Designing a minibinder against a Gibberella fujikuroi glyoxalase-domain protein

The binder covers a surface made of one helix and neighboring loops on the glyoxalase/fosfomycin resistance/dioxygenase domain-containing protein of Gibberella fujikuroi. Charged side chains lie beside exposed nonpolar and aromatic ones.

Target sequence: MAQLQPKKPQSFSGINHLKLPCNDILETGRFYETIFPMTRIMQYNHYTPDHKLFAIMLTHEPTKLIIELRHVPGQAEAQKGWDPITWGVGTRADLEEWGMWLDGHAVKRSKIFAGIKGWVMACEDPDGRIVRLYVEDEDHEWTDHPDQDAYWLGTIVANPTQES

Starting binder, 72 residues: MEYADMSPEEKKKYLKKQELAEIALPLLEAASDNLDPPDFSKFVVALQEAALASGKYDSEDFDDVMREYNDQ

This is the structural model for those sequences.
């Protein structure tokens, strides 16, 4: 019998859920539910052994996206300015509508700027985490003219010793 | 913020949350003392559903009560 090598498993369903550390999970939960098309899943609340709520779950049913918000103030503070998530949106016009929506809710955001394959806008959640919205544009031509705001390009986020 | 410094709308919201807390906090504490973890979670869902169904409270009011419960 020849030597057998195990094959790389093929069962892989993508991302099951994202976890975000938060200073105040109820405040941040309200933000994602109000600003984004997310819905709270009360049945999936996480409790400590002494029955204190320490994590909540939100979902966007059409895309099966699930976000878990965990009460971890130290890690939330450490992630201030970090941008772990880029949401996809449909068209440039949709992205402009997102801009007006964010402005109407006083959410801090960038102007729309060029990414590699389309257009990008960044905004800030209650923990100072940066969340991006992205539309691909097949006619887009990326040049090396970066956005002038280093904050939204993540330069500040790349400095882990910077305090709040 | 002290109650006297609140706008009329802020006072109304504060009083609604206080009314709900007077009802809900003793129930949450009793449930915490007497239910195992799966049943406690179901109790919280049912309590929120009842509060919302009354038409008097919204999810923000209930979240404020849960924040107070957690802080105890």
């Amino acid at each position: 019998m020849a030597q057998l090598q195990p094959k790389k498993p093929q069962s892989f369903s993508g991302i099951n859920h994202l976890k975000l550390p938060c200073n105040d999970i109820l405040e941040t939960g309200r933000f994602y539910e109000t600003i984004f098309p997310m819905t709270r899943i009360m049945q999936y609340n996480h409790y400590t052994p002494d029955h204190k709520l320490f994590a909540i779950m939100l979902t966007h049913e059409p895309t099966k996206l699930i976000i878990e918000l965990r009460h971890v103030p130290g890690q939330a503070e450490a992630q201030k300015g970090w941008d772990p998530i880029t949401w996809g949106v449909g068209t440039r016009a949709d992205l402009e509508e997102w801009g007006m929506w964010l402005d109407g809710h006083a959410v801090k955001r960038s102007k729309i700027f060029a990414g590699i394959k389309g257009w990008v806008m960044a905004c800030e959640d209650p923990d100072g985490r940066i969340v991006r919205l992205y539309v691909e544009d097949e006619d887009h031509e990326w040049t090396d003219h970066p956005d002038q705001d280093a904050y939204w390009l993540g330069t500040i986020v790349a400095n882990p010793t910077q305090e709040s | 913020m002290e109650y006297a410094d609140m706008s009329p709308e802020e006072k109304k919201k504060y009083l609604k949350k206080q009314e709900l807390a007077e009802i809900a906090l003793p129930l949450l504490e009793a449930a915490s003392d007497n239910l195992d973890p799966p049943d406690f979670s179901k109790f919280v869902v049912a309590l929120q559903e009842a509060a919302l169904a009354s038409g008097k409270y919204d999810s923000e009011d209930f979240d404020d009560v849960m924040r107070e419960y957690n802080d105890q």

The target helix presents L26, E27, R30 and E33, with D24 and R40 nearby. The target loops also supply M42, Q43 and a stretch running from Y47 through H51 to L53. All the structures and binding outcomes described here are computed, and none has been measured. Each step mutates the current lead, meaning the best design so far, which at first is the starting binder.

1. What does V45→L + R67→S do? Binder V45, in helix 2, rests against target M42 and Q43, while R67, in helix 3, forms a salt bridge with target D24 and touches L26. Result: Predicted binding is reduced, and the starting binder remains the lead. The mutant cannot be placed reliably on the target, so its contacts are unknown. Losing the salt bridge or crowding position 45 could be responsible, but the effects cannot be separated.

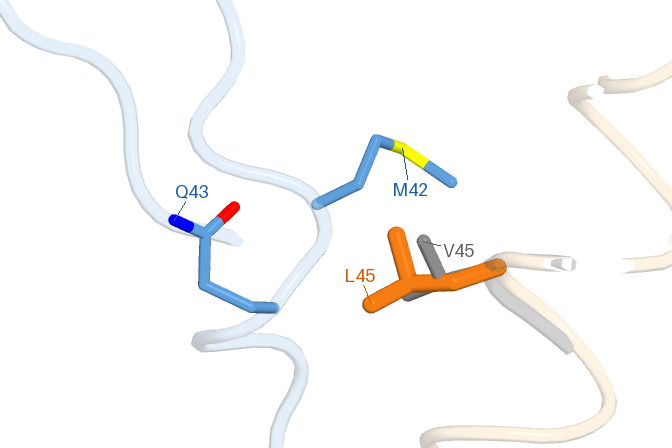
V45→L is shown near target M42 and Q43, with the old side chain in gray, the new one in orange and target residues in blue. These views use one predicted model apiece and draw its polar contacts as dashes; the text goes by what most predictions agree on, which may be fewer bonds.

2. How does P37→V fare? The proline, in binder helix 2, only grazes target H51. Result: Predicted binding is much stronger, and this design becomes the current lead. Valine lies against target Y47, P49 and H51. Elsewhere, binder S32 loses its backbone hydrogen bond to target H51, and binder Y69 stops packing against target K52. The branched nonpolar side chain probably fits this loop well enough to outweigh those losses, and removing proline may also relax the backbone.

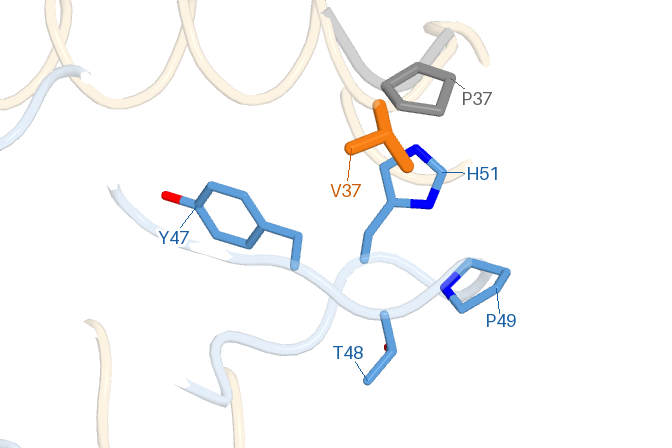
P37→V is shown with target Y47, T48, P49 and H51.

3. What follows from M66→I? This methionine in binder helix 3 has only marginal contact with target L26 and Y47. Result: Predicted binding is essentially unchanged, so the lead keeps M66. Isoleucine settles against target L53, but an added nonpolar contact here seems to bring little net benefit.

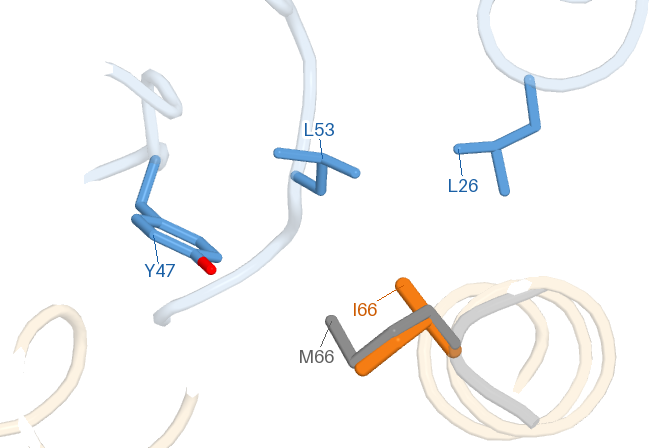
M66→I is shown with target L26, Y47 and L53.

4. What happens with L35→K? The leucine sits in the binder loop before helix 2, where its backbone forms a hydrogen bond with target H51. Result: The mutation is predicted to diminish binding sharply and is dropped. Lysine makes no lasting contact with the target. Binder V37 also comes away from target H51, although binder S32 gains hydrogen bonding to that histidine. A positive charge here may shift the loop and disturb the neighboring packing.

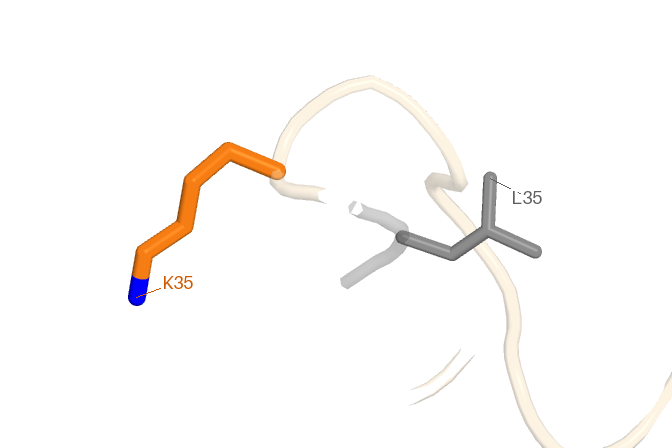
L35→K is shown with the old binder overlaid on the new pose and no target residue near enough to draw.

5. What about L35→T? A small polar residue replaces the same leucine, whose backbone bonds to target H51. Result: This mutation is predicted to be neutral, and the lead stays as it is. Threonine preserves the backbone hydrogen bond, which suggests that the bulk of leucine is not needed to position the loop.

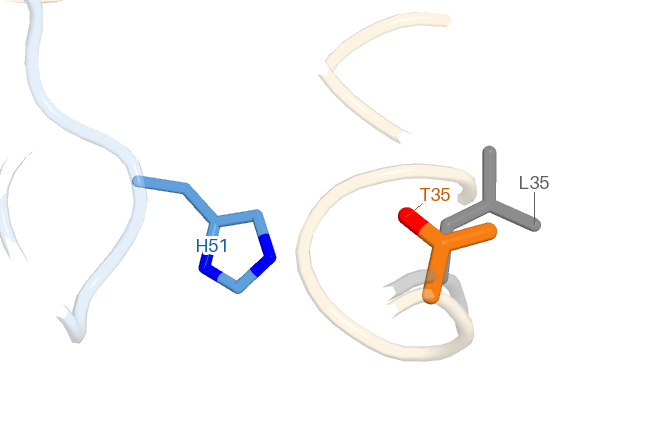
L35→T is shown with target H51.

6. How does L35→M compare? The leucine that bonds to target H51 through its backbone now gives way to a flexible nonpolar residue. Result: Predicted binding is about the same, so L35 is retained. Methionine also keeps the hydrogen bond. Since this long side chain is tolerated, charge is a likelier cause than length for the outcome with lysine.

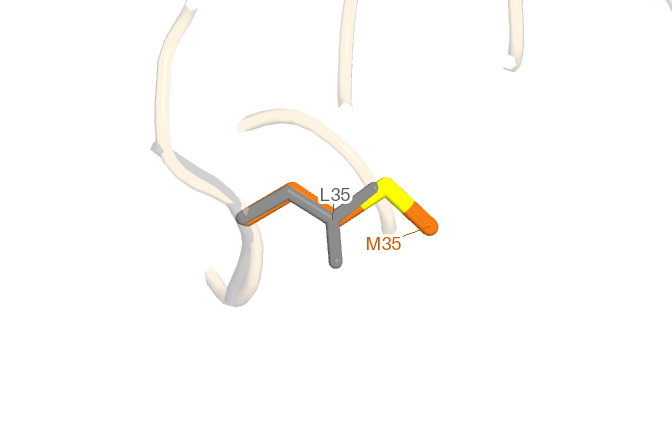
L35→M is shown with no target residue close enough to draw.

7. What is the effect of F40→E? The phenylalanine, in binder helix 2, lies against the rings of target Y47 and H51. Result: The mutant is a far poorer predicted binder, and F40 stays. No dependable arrangement of the complex emerges. Glutamate probably removes important ring packing and puts a charge where shedding water would be costly.

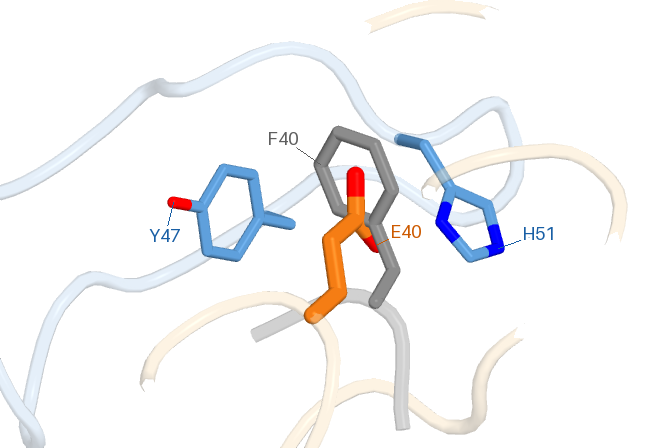
F40→E is shown with target Y47 and H51.

8. What does S59→D change? This serine in binder helix 3 hydrogen-bonds to target R30 through its backbone and side chain. Result: Predicted binding is roughly unchanged, and the mutation is not kept. Aspartate gives up those bonds and sits near the like charge of target E33, while binder E60 comes to rest against target R30. The new contact may offset the losses, or the serine's bonds may contribute little.

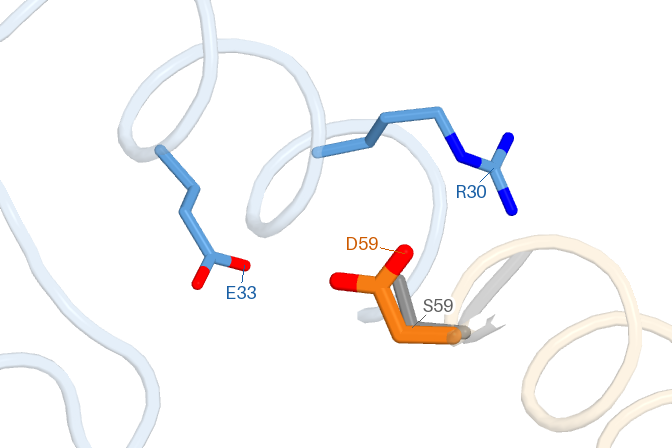
S59→D is shown with target R30 and E33.

9. What comes of Q48→H + S59→Q? Binder Q48, in helix 2, touches target M42, and S59 hydrogen-bonds to target R30. Result: Predicted binding is improved, and both mutations join V37 in the current lead. Histidine maintains the contact with target M42, while glutamine only brushes target E33, R40 and M42. Target R30 trades its salt bridge with binder D63 for a salt bridge and packing with binder E60, and also lies near the like charge of binder R67. A better fit around the methionine or the rearranged charge pairs could explain the gain, but neither mutation can be credited alone.

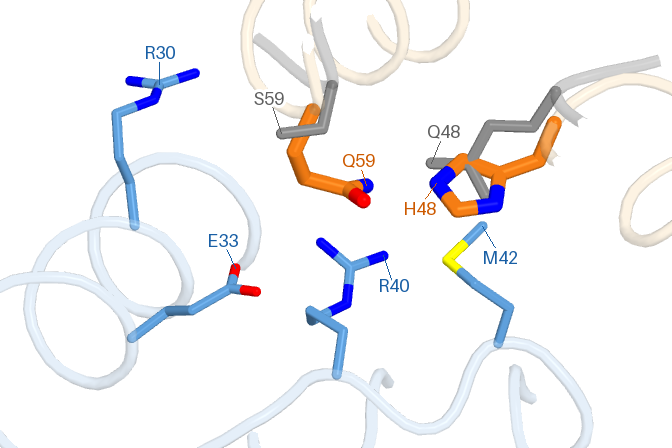
Q48→H + S59→Q is shown with target R30, E33, R40 and M42.

10. How does the lead respond to D63→S + Q72→A? Binder D63, in helix 3, touches target L26 and forms a salt bridge with target R40. The binder's terminal Q72 hydrogen-bonds through its backbone to target K52. Result: Predicted binding is weaker, and neither mutation is kept. Both new residues make only glancing contact with those partners. The missing salt bridge is a plausible cause, though the change at the terminus may contribute.

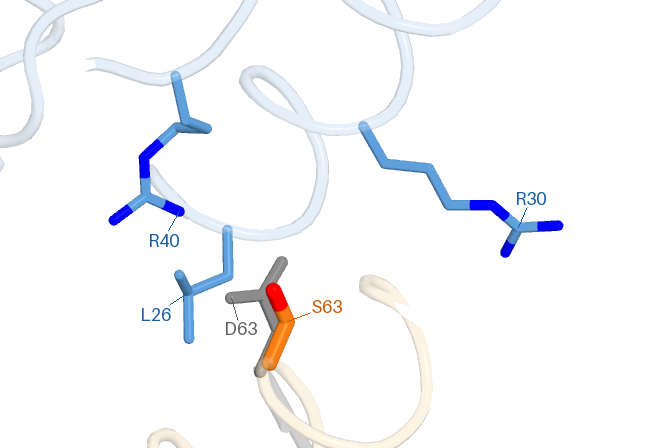
D63→S is shown with target L26, R30 and R40.

11. What does M66→I + Y69→W do? In binder helix 3, M66 now skims target Y47 and L53. Binder Y69 rests on target H51, hydrogen-bonds to that residue's backbone, and uses its own backbone to bond to target K52. Result: The pair is predicted to be neutral, leaving the lead in place. Isoleucine again meets target L53, and tryptophan preserves the hydrogen bonds. Target H51 loses packing from binder positions 37 and 69 but gains a hydrogen bond from binder S32, so gains and losses may roughly cancel.

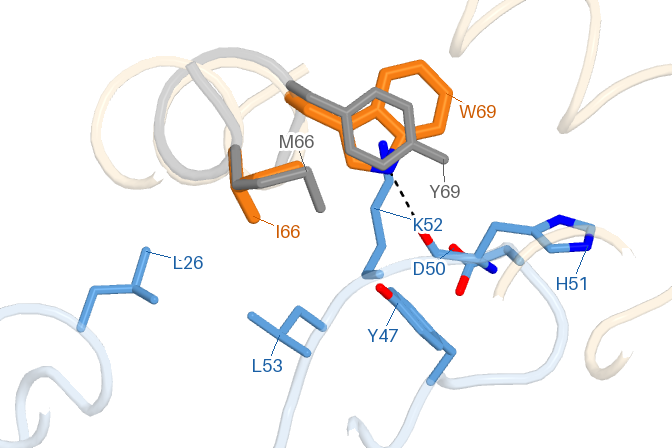
M66→I + Y69→W is shown with target L26, Y47, D50, H51, K52 and L53.

12. What happens with S32→A + Y69→W? Binder S32, in helix 1, touches target H51, as does Y69, which also hydrogen-bonds to target H51 and K52. Result: Predicted binding is little changed, and the pair is not adopted. Alanine still touches target H51, and tryptophan keeps the hydrogen bonds. The serine hydroxyl appears dispensable, at least alongside tryptophan.

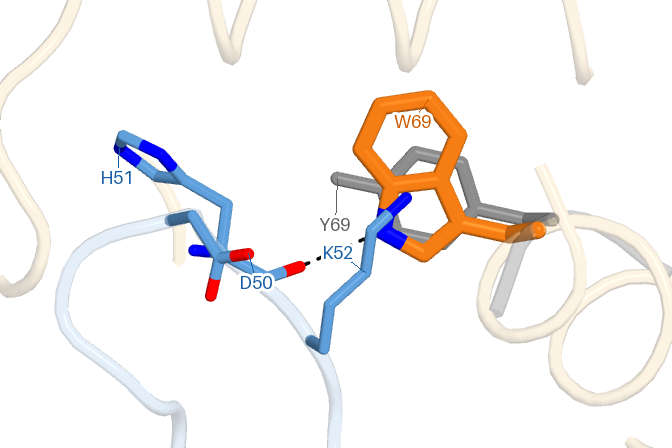
Y69→W is shown with target D50, H51 and K52.

13. What does Y69→W do alone? The only residue replaced is the tyrosine that lies against target H51 and bonds to target H51 and K52. Result: It is predicted to be neutral, so Y69 stays. Tryptophan retains the hydrogen bonds and leans on target K52. Binder S32 gains a hydrogen bond to target H51, and binder V44 meets target Y47. In exchange, binder V37 loses its packing with target H51, binder E60 its salt bridge to target R30, and binder Q72 its bond to target K52. The larger ring seems to redistribute contacts without net gain.

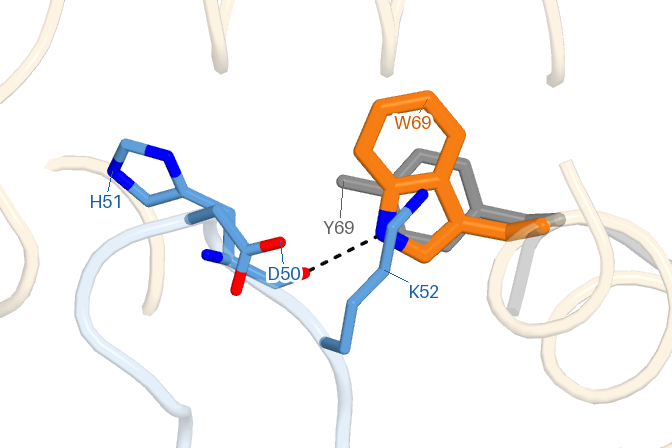
The single mutation Y69→W is shown with target D50, H51 and K52.

14. How does V45→T + H48→V fare? Both residues lie in binder helix 2 against target M42, and V45 also touches target Q43. Result: The pair is predicted to be deleterious and is dropped. Threonine keeps only the contact with target Q43. The new valine still reaches target M42, but binder F62 no longer does, and target R30 switches its salt bridge from binder E60 back to D63. Looser packing around the methionine is a likely cause, to which either mutation could contribute.

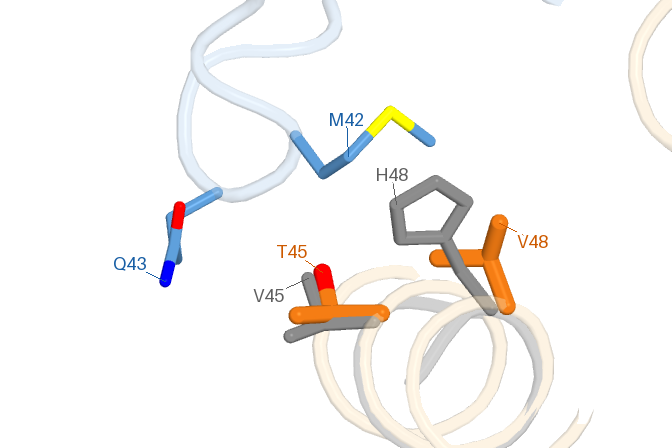
V45→T + H48→V is shown with target M42 and Q43.

15. What is the effect of D63→E? The binder aspartate rests against target L26 and pairs with target R40. Result: Predicted binding is reduced, so D63 remains. Glutamate keeps those interactions but comes close to the negative charge of target E33. Its extra length probably introduces repulsion, suggesting that reach matters here as well as charge.

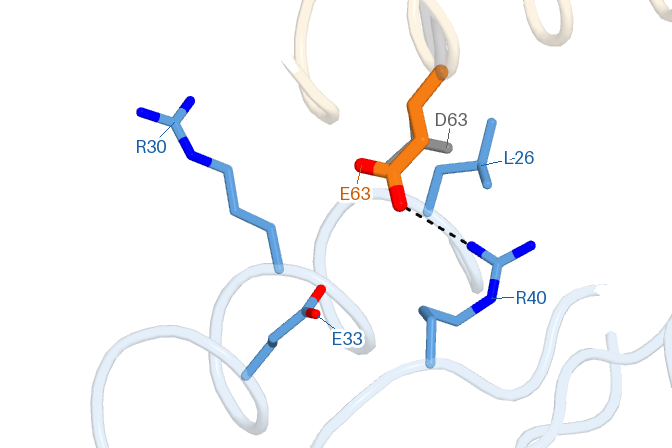
D63→E is shown with target L26, R30, E33 and R40.

16. What follows from H48→L? The histidine in binder helix 2 lies against target M42. Result: Predicted binding is much weaker, and the lead keeps H48. Leucine still touches target M42, but binder F62 loses its contact there, as it does in step 14. Histidine may support a local arrangement that branched aliphatic residues do not, although the contacts alone do not explain so large a drop.

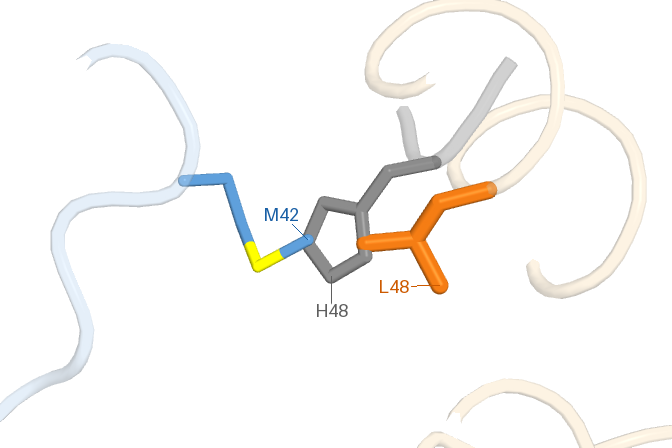
H48→L is shown with target M42.

The best design overall is the lead from step 9, carrying P37→V + Q48→H + S59→Q. It is a far better predicted binder than the starting design, and its interface is modelled with confidence.

Final sequence: MEYADMSPEEKKKYLKKQELAEIALPLLEAASDNLDVPDFSKFVVALHEAALASGKYDQEDFDDVMREYNDQ

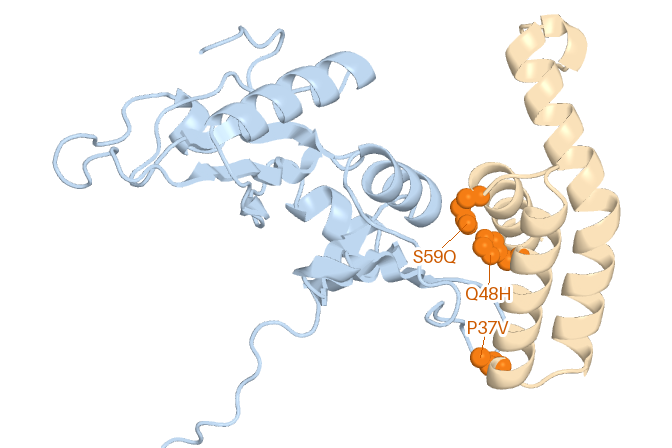
The whole final complex is shown with the target in pale blue, the binder in pale orange and the side chains that differ from the start as orange spheres.

On the target loop bearing Y47, P49 and H51, the predictions favor nonpolar packing from binder V37 and an aromatic F40. Nearby, binder position 35 bonds through its backbone and accepts leucine, threonine or methionine. Binder position 69 accepts tyrosine or tryptophan, while isoleucine at 66 offers no predicted advantage.

Around target M42, the favored arrangement is binder V45 and H48 together with F62, although F62 itself is never mutated. On the charged patch, the predictions favor the short acidic side chain of binder D63 against target R40. The best design also pairs binder E60 and D64 with target R30, and binder R67 with target D24, though these pairings are not tested individually. Its Q59 is supported only in combination with H48.

The predictions argue most strongly against lysine at binder position 35, glutamate at 40 and leucine at 48. They also disfavor glutamate at 63 and the combinations V45→L + R67→S, D63→S + Q72→A and V45→T + H48→V.